The target is the sodium transport system ATP-binding protein from Spirochaetota, possibly just one domain of it.

Target sequence: MIRLDNVYKSFPQRKNSKKVLKGLSFQADPGEVFCLLGANGSGKTTTLQTIATLLKPDSGQVYVNEMNVAEKGREVRSVLGFLTGEMRLAGSLTGREWLNFFGKLNKMKPDSLKAKISLLADHLEMEDFLDKPVDKLSTGMKQKISIAISQIHDPLVILFDEPTSGLDIMASRIVLDYIKQCRSEGKTIILCTHIMSEAEKLGDRIGILIDGKLAAQGTLDELLAESGESSLEDLFFKLSGREEQ

Starting minibinder: MRRLRNLIKKLREARREGKSADEILDMIDYKPLYGVDDDGPPEDGDDDKEEEDKLFMEFYELVKEIEAQ

In silico complex, binder last:
């Protein structure tokens, strides 16, 4: 379970601070995909980084499995998987070498680590390139390796930051099916995307993030019924136009 | 990058002080691997990709050396 209570976050600039999160509140439950839908720059990445203990909020509270992240950061990180575009890997090593490296850092026993690597390779269809250097991989292959690294320690709570960004349709489907598999296993999932169809297909609940605030949240059916809009896209642009006005 | 450099320095210092492999590896926190600074988003041009690869390889090799002791 993930819960944010009135979370604010700003960053210094030359003359003033830039406010990125402006009182953000929502929750995601076990076996649920909470989809955070927003344009680039709306605060999606900052939200995930705050949950992942990488950023400290200015105010508000963040809980992961009832643990306050400000007090229990190490325990939170032990149950948390975070896919971010900012994770960087030396390109001369293989995906298998990196998976073994992070598995050992998480103190996984050798037999369990070997079994988990095999399972991830099957689920993400990586068998053919696990032993190739990361520099030799396509964008989609690198993304699968990054997902696998985030999952090596079998987290209970998973954060996906734009997981299909830059992928072709076939690679995107494999990634989205993997997210569905995680949901079916009872994981708590936040999916950040700007792609309406991903929110519609995967989001058990959807939060529409505009300029650091949730403009609306609920199931797709609730959002459409309450707004009178015929699609999530129409609702999104209606809410974006109101914020500009 | 700054956080990873600091982590490597701490691991080397702990090794020189004679701490066990388990004690040294317990010092590793994933935060430095994401490149995020509390001072704000990193500036473009702060990261040289070739230098980053070398730094991550240094970290990888250091950890492997510690595991082997």
């Amino acid at each position: 379970m993930i819960r944010l209570d009135n979370v604010y976050k700003s960053f210094p600039q030359r003359k003033n601070s830039k406010k990125v999160l402006k009182g953000l509140s929502f929750q995601a439950d076990p076996g649920e995909v909470f989809c955070l839908l927003g344009a680039n720059g709306s605060g999606k990445t900052t939200t995930l980084q705050t949950i992942a203990t990488l950023l400290k909020p200015d105010s508000g509270q963040v809980y992961v499995n009832e643990m306050n992240v400000a007090e229990k950061g190490r325990e939170v990180r032990s149950v948390l998987g975070f896919l971010t575009g900012e994770m960087r890997l030396a390109g001369s090593l293989t995906g298998r070498e990196w998976l073994n490296f992070f598995g050992k850092l998480n103190k996984m026993k050798p037999d369990s680590l070997k079994a988990k690597i095999s399972l991830l390779a099957d689920h993400l269809e990586m068998e053919d390139f696990l032993d190739k250097p990361v520099d030799k991989l396509s964008t989609g292959m690198k993304q699968k390796i990054s997902i696998a690294i985030s999952q090596i320690h079998d987290p209970l709570v998973i954060l996906f930051d734009e997981p299909t960004s830059g992928l072709d349709i076939m690679a995107s489907r494999i990634v989205l099916d993997y997210i569905k598999q995680c949901r079916s296993e009872g994981k708590t999932i936040i999916l950040c995307t700007h792609i309406m169809s991903e929110a519609e297909k995967l989001g058990d609940r959807i939060g529409i993030l505009i300029d650091g605030k949730l403009a609306a949240q609920g199931t797709l059916d609730e959002l459409l019924a309450e707004s009178g809009e015929s699609s999530l896209e129409d609702l999104f642009f209606k809410l974006s136009g109101r914020e500009e006005q | 990058m700054r956080r990873l450099r600091n982590l490597i320095k701490k691991l080397r210092e702990a090794r020189r002080e004679g701490k066990s492999a388990d004690e040294i590896l317990d010092m590793i926190d994933y935060k430095p691997l994401y490149g995020v600074d509390d001072d704000g988003p990193p500036e473009d041009g702060d990261d040289d990709k070739e230098e980053e690869d070398k730094l991550f390889m240094e970290f990888y090799e250091l950890v492997k050396e510690i595991e082997a002791q």

All structures and changes in binding described here are computed predictions, not measurements.

The first trial gives the binder arginine in place of Lys31, threonine in place of Gly40 and glutamine in place of Glu52. On the target, Lys31 rests against Leu54, Gly40 grazes Phe11, and Glu52 forms a salt bridge with Arg88. The variant scores above the start and becomes the current lead. Arg31 extends to the target's Arg77, while Gln52 packs against and hydrogen-bonds to Arg88. The added packing may outweigh the lost salt bridge and the pairing of like charges.

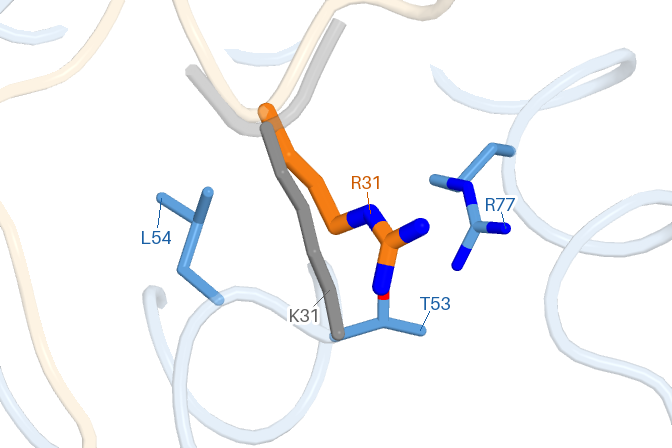
Arginine in place of Lys31 near target Leu54 and Arg77, with the old side chain gray, the new one orange and target residues blue. In every panel, a dashed line is a polar contact in that particular model; the text follows the consensus of the predictions, so the two can differ.

The next trial puts asparagine in place of Tyr30, glutamate in place of Asp37, threonine in place of Pro42 and proline in place of Val63. Tyr30 lies against target Leu54, Arg77 and Leu80, Asp37 brushes Phe11 and Leu55, Pro42 meets Thr45 and Gln49, and Val63 touches Phe101. The result is far inferior by the score, and no reliable binding arrangement emerges. Proline within the binder's fourth helix is one suspect, since it interrupts backbone hydrogen bonding.

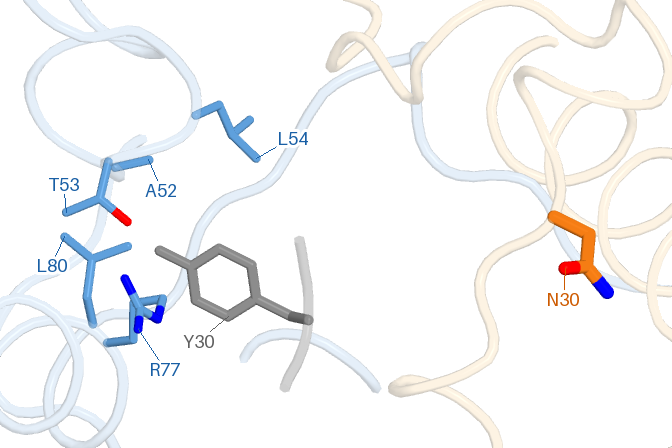
Asparagine in place of Tyr30, overlaid on the earlier pose near target Ala52, Leu54, Arg77 and Leu80.

Valine in place of Leu33 comes with methionine in place of Phe56. Leu33 contacts the target's Phe102, and Phe56 its Arg88 and Ala90. The pair scores about level with the current lead, which stays. Val33 loses contact, but Met56 finds target Trp98 and the binder's Tyr30 moves onto Phe102, so gains and losses may cancel.

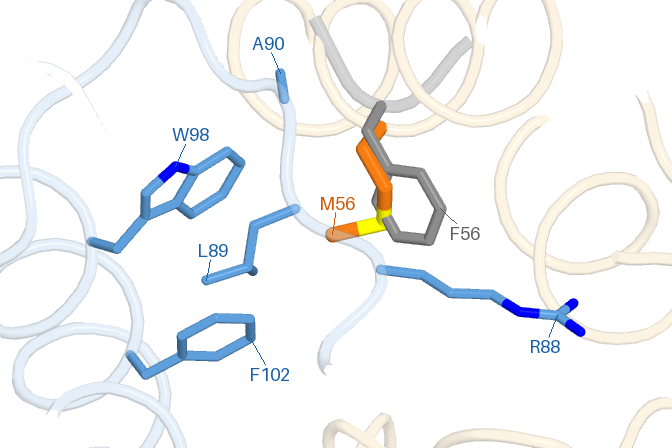
Methionine in place of Phe56, with target Arg88, Ala90 and Trp98.

Now come glutamine in place of Arg3, which hydrogen-bonds to the backbone of target Leu54, and lysine in place of Pro41, which sits against Phe11. Together they are predicted to diminish binding. Neither new residue keeps a lasting contact, and either loss could be responsible.

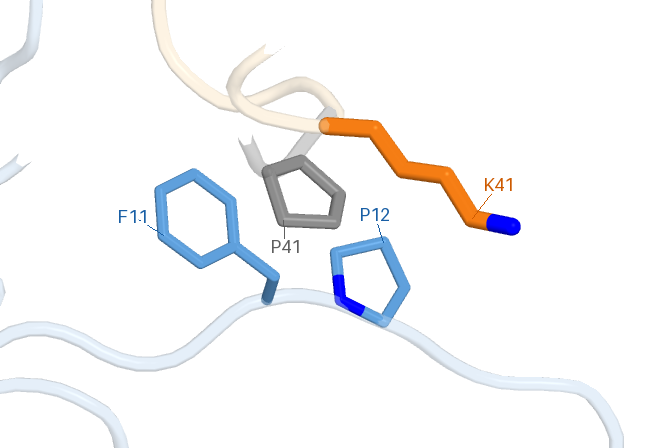
Lysine in place of Pro41, beside target Phe11 and Pro12.

Another trial combines glutamine in place of Arg3, isoleucine in place of Val36 and glutamine in place of Asp39. Val36 touches target Gln49 and Leu55, and Asp39 touches Pro12. This design scores below the current lead. Ile36 trades Leu55 for Leu54, and both glutamines disengage. The repeated loss of Arg3's hydrogen bond suggests that it matters, though it is never tested alone.

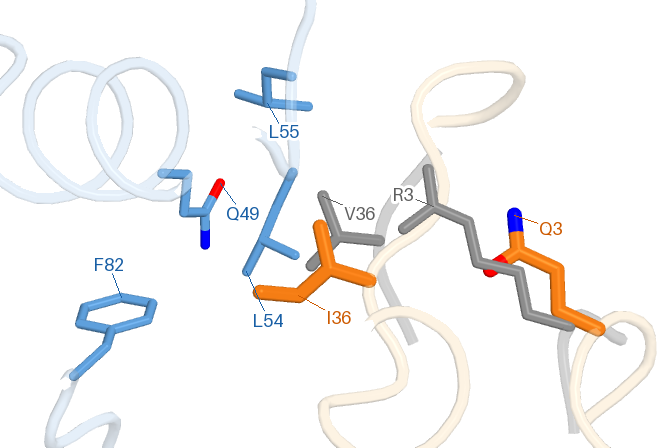
Isoleucine in place of Val36 and glutamine in place of Arg3, near target Gln49, Leu54 and Leu55.

Alanine in place of Pro42, arginine in place of Glu43 and leucine in place of Phe56 follow. Pro42 leans on target Thr45 and Gln49, Glu43 skims Glu86, and Phe56 covers Arg88 and Ala90. Predicted binding is essentially unchanged, and the variant is set aside. Both loop positions let go, while Leu56 keeps its predecessor's partners and adds Leu89. Position 56 apparently does not need an aromatic ring.

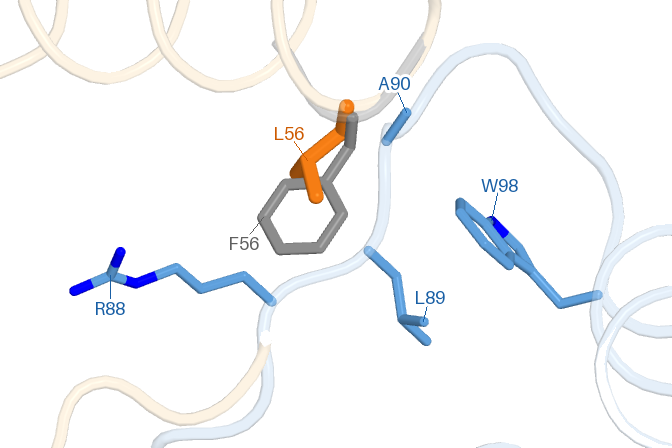
Leucine in place of Phe56, with target Arg88, Leu89 and Ala90.

The following trial has methionine in place of Tyr30, serine in place of Tyr34 and methionine in place of Pro41. Tyr30 and Pro41 occupy their sites by target Leu54 and Phe11, while Tyr34 spans Leu54, Phe82, Thr84, Glu86 and Met87. The set is predicted to destabilize the complex. Met30 reaches Phe102 and Met41 adds Lys18 and Val20, but Ser34 retains only Leu54. Serine is probably too small to cover the tyrosine's broad patch.

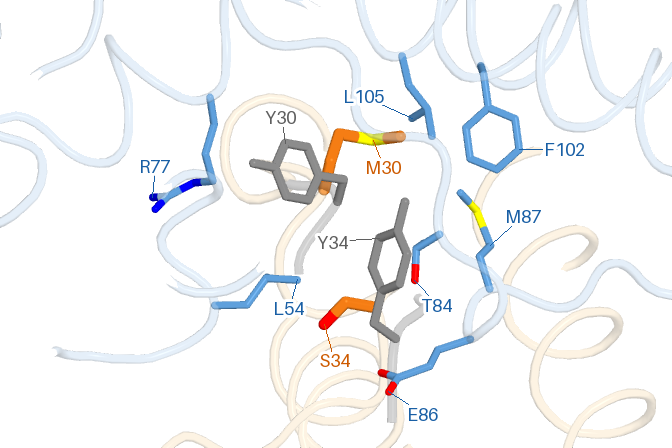
Serine in place of Tyr34 and methionine in place of Tyr30, near target Leu54, Thr84, Met87 and Phe102.

Asparagine in place of Tyr30 returns, with proline in place of Asp38. Tyr30 hydrogen-bonds to the backbone of target Ala52 alongside its packing, and Asp38 bonds to Lys9 and Lys56 while touching Leu55. The combination is inferior by the score. Asn30 hydrogen-bonds to target Asn106 and His153, and Pro38 makes only glancing contact. The new polar links may not make up for the lost ring and loop contacts.

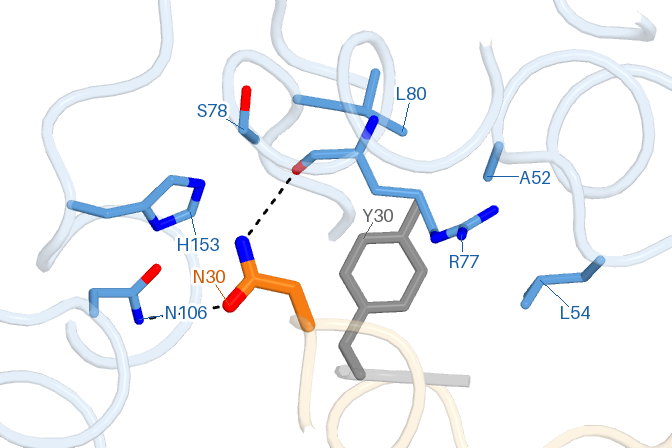
Asparagine in place of Tyr30, with target Leu54, Arg77, Asn106 and His153.

Next are phenylalanine in place of Ile28, threonine in place of Asp53 and arginine in place of Lys64. Ile28 contacts target Leu105, Asp53 touches Ala90 near the similarly charged Asp135, and Lys64 lies close to Lys104. The variant scores far below the current lead. Its placement on the target is too uncertain for contacts to explain why.

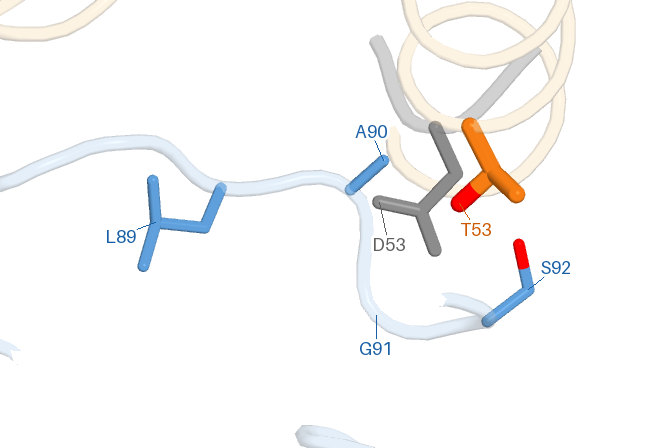
Threonine in place of Asp53, near target Leu89, Ala90 and Ser92.

Proline in place of Asp38 is then paired with glutamate in place of Asp53, altering the binder's links to target Lys9, Leu55 and Lys56 and its contact with Ala90. The pair is predicted to boost binding and becomes the current lead. Pro38 again touches only lightly, but Glu53 packs against target Arg88, no longer close to Asp135, and the binder's Glu43 gains a salt bridge with Lys18. Relief of charge repulsion may help. Pro38's presence here also points toward Asn30 as the trouble in their earlier pairing.

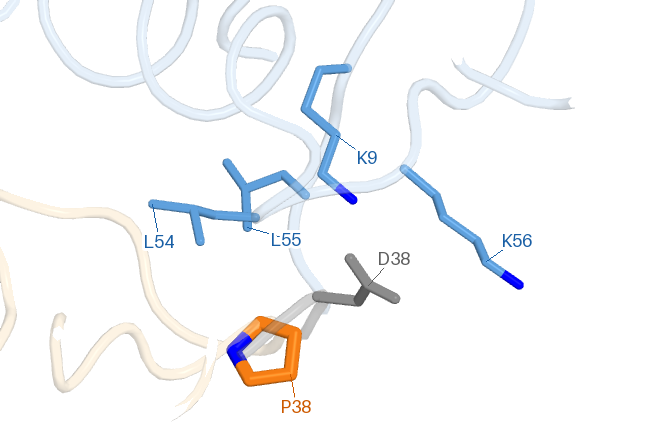
Proline in place of Asp38, near target Lys9, Leu55 and Lys56.

The next trial brings glutamate in place of Asp26, glycine in place of Glu43, histidine in place of Gly45 and methionine in place of Phe56. Asp26 and Glu43 form salt bridges with target Lys107 and Lys18, Gly45 has no partner, and Phe56 touches Met87, Arg88, Leu89 and Trp98. This design is superior by the score and takes over as the current lead. Glu26 keeps its bridge, Gly43 loses contact, Met56 holds only Trp98, and His45 hydrogen-bonds to target Glu86. That new bond may contribute, and the binder's Asp44 pairs with Lys18, but no substitution is isolated.

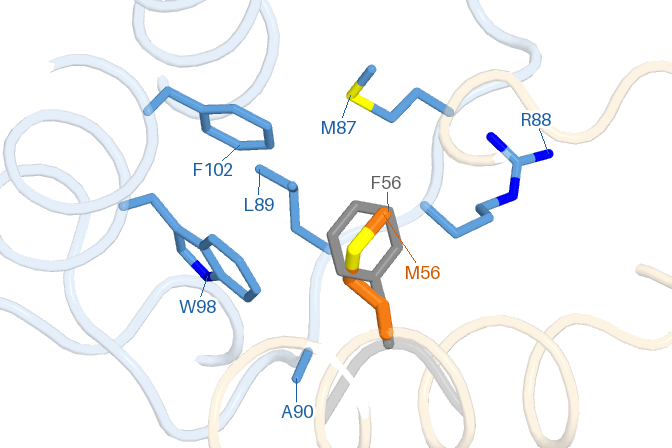
Methionine in place of Phe56, with target Met87, Arg88, Leu89 and Trp98.

Tryptophan in place of Tyr30 is tried with asparagine in place of Val63. Tyr30 now packs against target Leu105 and bonds to its backbone, while Val63 rests on Phe101. The substitutions are predicted to diminish binding. Trp30 shifts to Arg77 and Leu80, and Asn63 stays on Phe101. Losing the tyrosine's hydroxyl, or setting a polar amide against an aromatic face, could account for the drop.

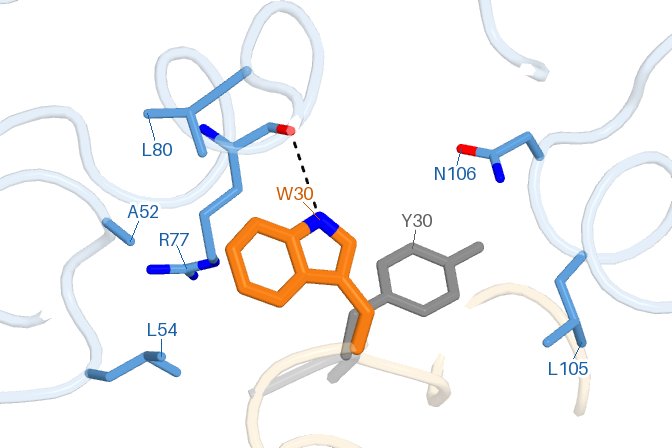
Tryptophan in place of Tyr30, near target Arg77, Leu80 and Leu105.

The binder's fourth helix then receives glutamine in place of Met57, threonine in place of Phe59, phenylalanine in place of Tyr60 and alanine in place of Val63. The original residues jointly cover target Ala90, Leu93, Trp98, Phe101 and Leu105. The prediction is a greatly destabilized complex. Phe60 keeps the tyrosine's partners and Ala63 still meets Phe101, but Gln57 gives up Leu93 while bonding to Ser92, and Thr59 scarcely reaches Phe101. Thinner hydrophobic coverage is the likely cost.

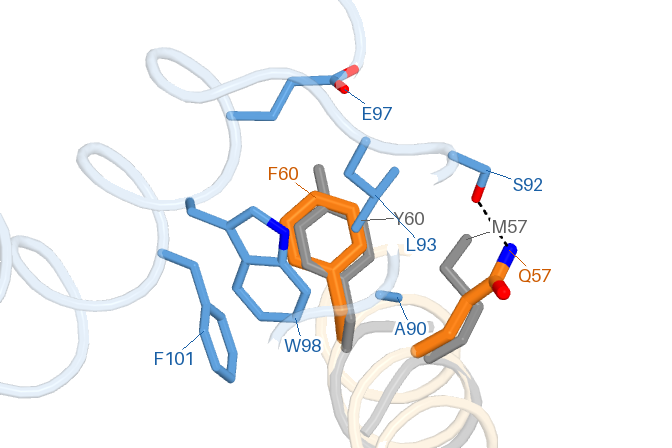
Phenylalanine in place of Tyr60 and glutamine in place of Met57, with target Ser92, Leu93, Trp98 and Phe101.

Aspartate in place of Glu26 accompanies isoleucine in place of Met56, histidine in place of Tyr60 and phenylalanine in place of Lys64. On the target, Glu26 pairs with Lys107, Met56 touches Trp98, Tyr60 contacts Leu93, Trp98 and Phe101, and Lys64 neighbors Lys104. The variant scores far below the current lead. Asp26 keeps the salt bridge and Ile56 gains contacts, but His60 loses Trp98 and Phe64 finds no partner. A smaller, more polar ring may suit this greasy patch poorly.

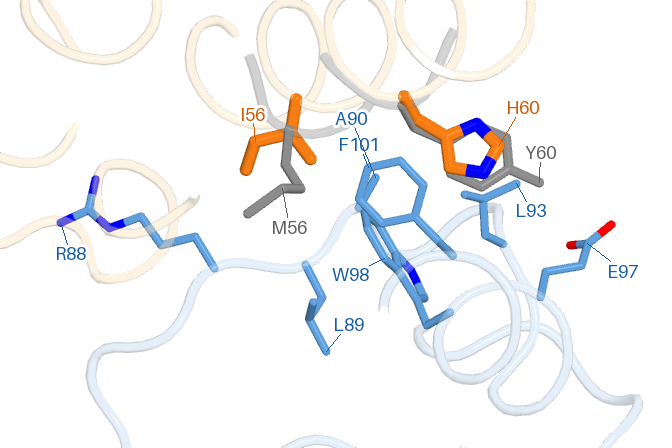
Isoleucine in place of Met56 and histidine in place of Tyr60, near target Arg88, Leu93, Trp98 and Phe101.

Another trial takes valine in place of Leu33, serine in place of Tyr34 and aspartate in place of Glu61. Leu33 touches target Phe102, Tyr34 spans Leu54, Phe82, Thr84 and Met87, and Glu61 is unengaged. The result is inferior by the score. The binder shifts, with Val33 moving to Leu54 and Ser34 bonding to the backbone of target Gly85 and Glu86. Tyrosine's bulk may help hold the binder in position.

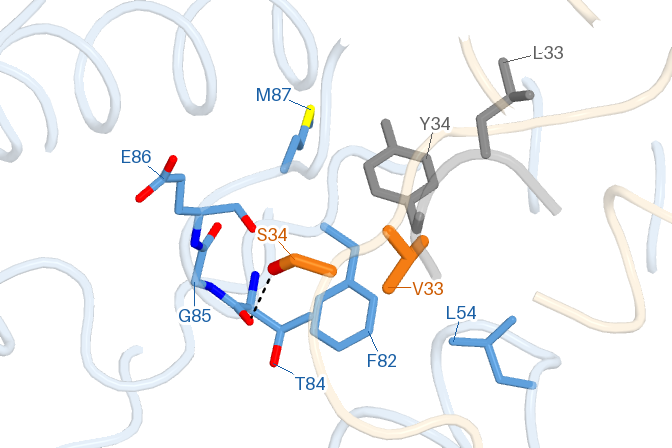
Serine in place of Tyr34 and valine in place of Leu33, with the old binder overlaid on the new pose near target Leu54, Gly85 and Glu86.

Tryptophan in place of Val36 and valine in place of Pro38 join histidine in place of Tyr60 and aspartate in place of Lys64. Val36 contacts target Gln49 and Leu54, Pro38 brushes Lys9, Phe11 and Leu55, Tyr60 sits on its hydrophobic patch, and Lys64 is near Lys104. Predicted binding diminishes sharply. Trp36 swaps Leu54 for Glu86, Val38 rests on Leu55, and Asp64 forms no bridge with Lys104. His60 keeps all the tyrosine's partners this time, so any penalty there may come from polarity.

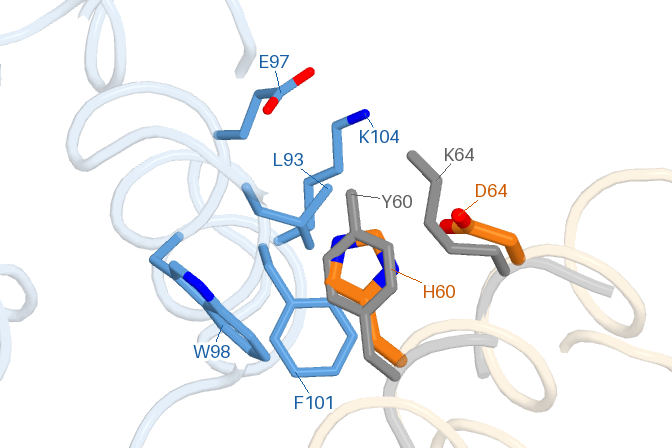
Histidine in place of Tyr60 and aspartate in place of Lys64, with target Leu93, Trp98, Phe101 and Lys104.

The next trial uses asparagine in place of Tyr30, valine in place of Pro41, asparagine in place of Pro42 and histidine in place of Glu53. The originals touch target Leu105, Phe11, Thr45 and Arg88, respectively. This design is far inferior by the score. The binder moves, Asn30 turns to Arg77, His53 turns to Ala90, and both loop contacts fade. Even the binder's unchanged Tyr34 loses Thr84 and Met87. Removing both prolines may leave the loop too flexible.

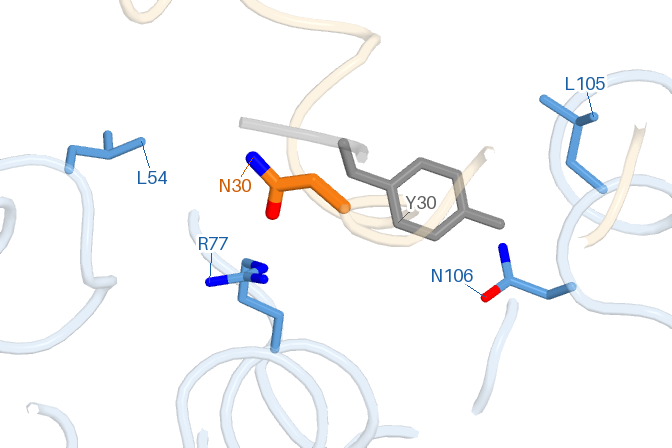
Asparagine in place of Tyr30, near target Arg77 and Leu105.

The best design overall carries Glu26, Arg31, Pro38, Thr40, Gly43, His45, Gln52, Glu53 and Met56. It scores far above the start, with a confidently predicted interface.

Final minibinder: MRRLRNLIKKLREARREGKSADEILEMIDYRPLYGVDPDTPPGDHDDDKEEQEKLMMEFYELVKEIEAQ

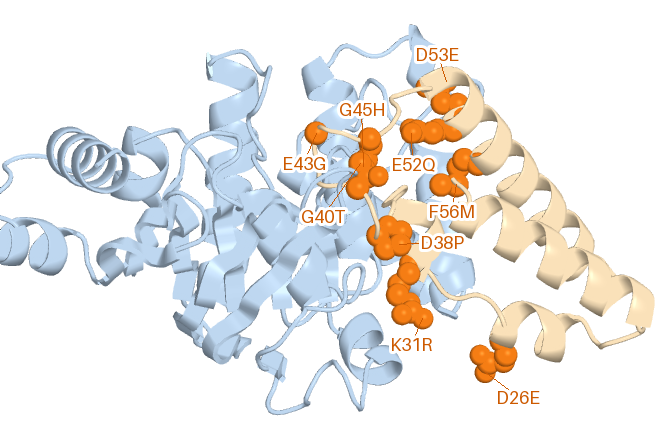
The final complex, with the target pale blue, the binder pale orange and side chains that differ from the start as orange spheres.

The predictions favor hydrophobic coverage of the target's Leu93, Trp98, Phe101, Phe102 and Leu105, supplied by binder Leu33, Met57, Phe59, Tyr60 and Val63. Position 56 accepts phenylalanine, leucine or methionine. They also favor tyrosine at binder positions 30 and 34, the latter covering target Leu54, Phe82, Thr84 and Met87, and prolines at 41 and 42 against target Phe11 and Thr45.

Around this core, the favored binder has Arg3 bonding to the backbone of target Leu54, Arg31 against Leu54 and Arg77, Gln52 and Glu53 against Arg88, and His45 bonding to Glu86. Acidic side chains at 26, 29 and 44 face target Lys107, Arg77 and Lys18. Because the substitutions come in groups, individual effects remain inferences, but the predictions weigh against replacing Arg3 or the tyrosines at 30 and 34, putting histidine at 60, and introducing proline or small polar residues on the fourth helix's hydrophobic face.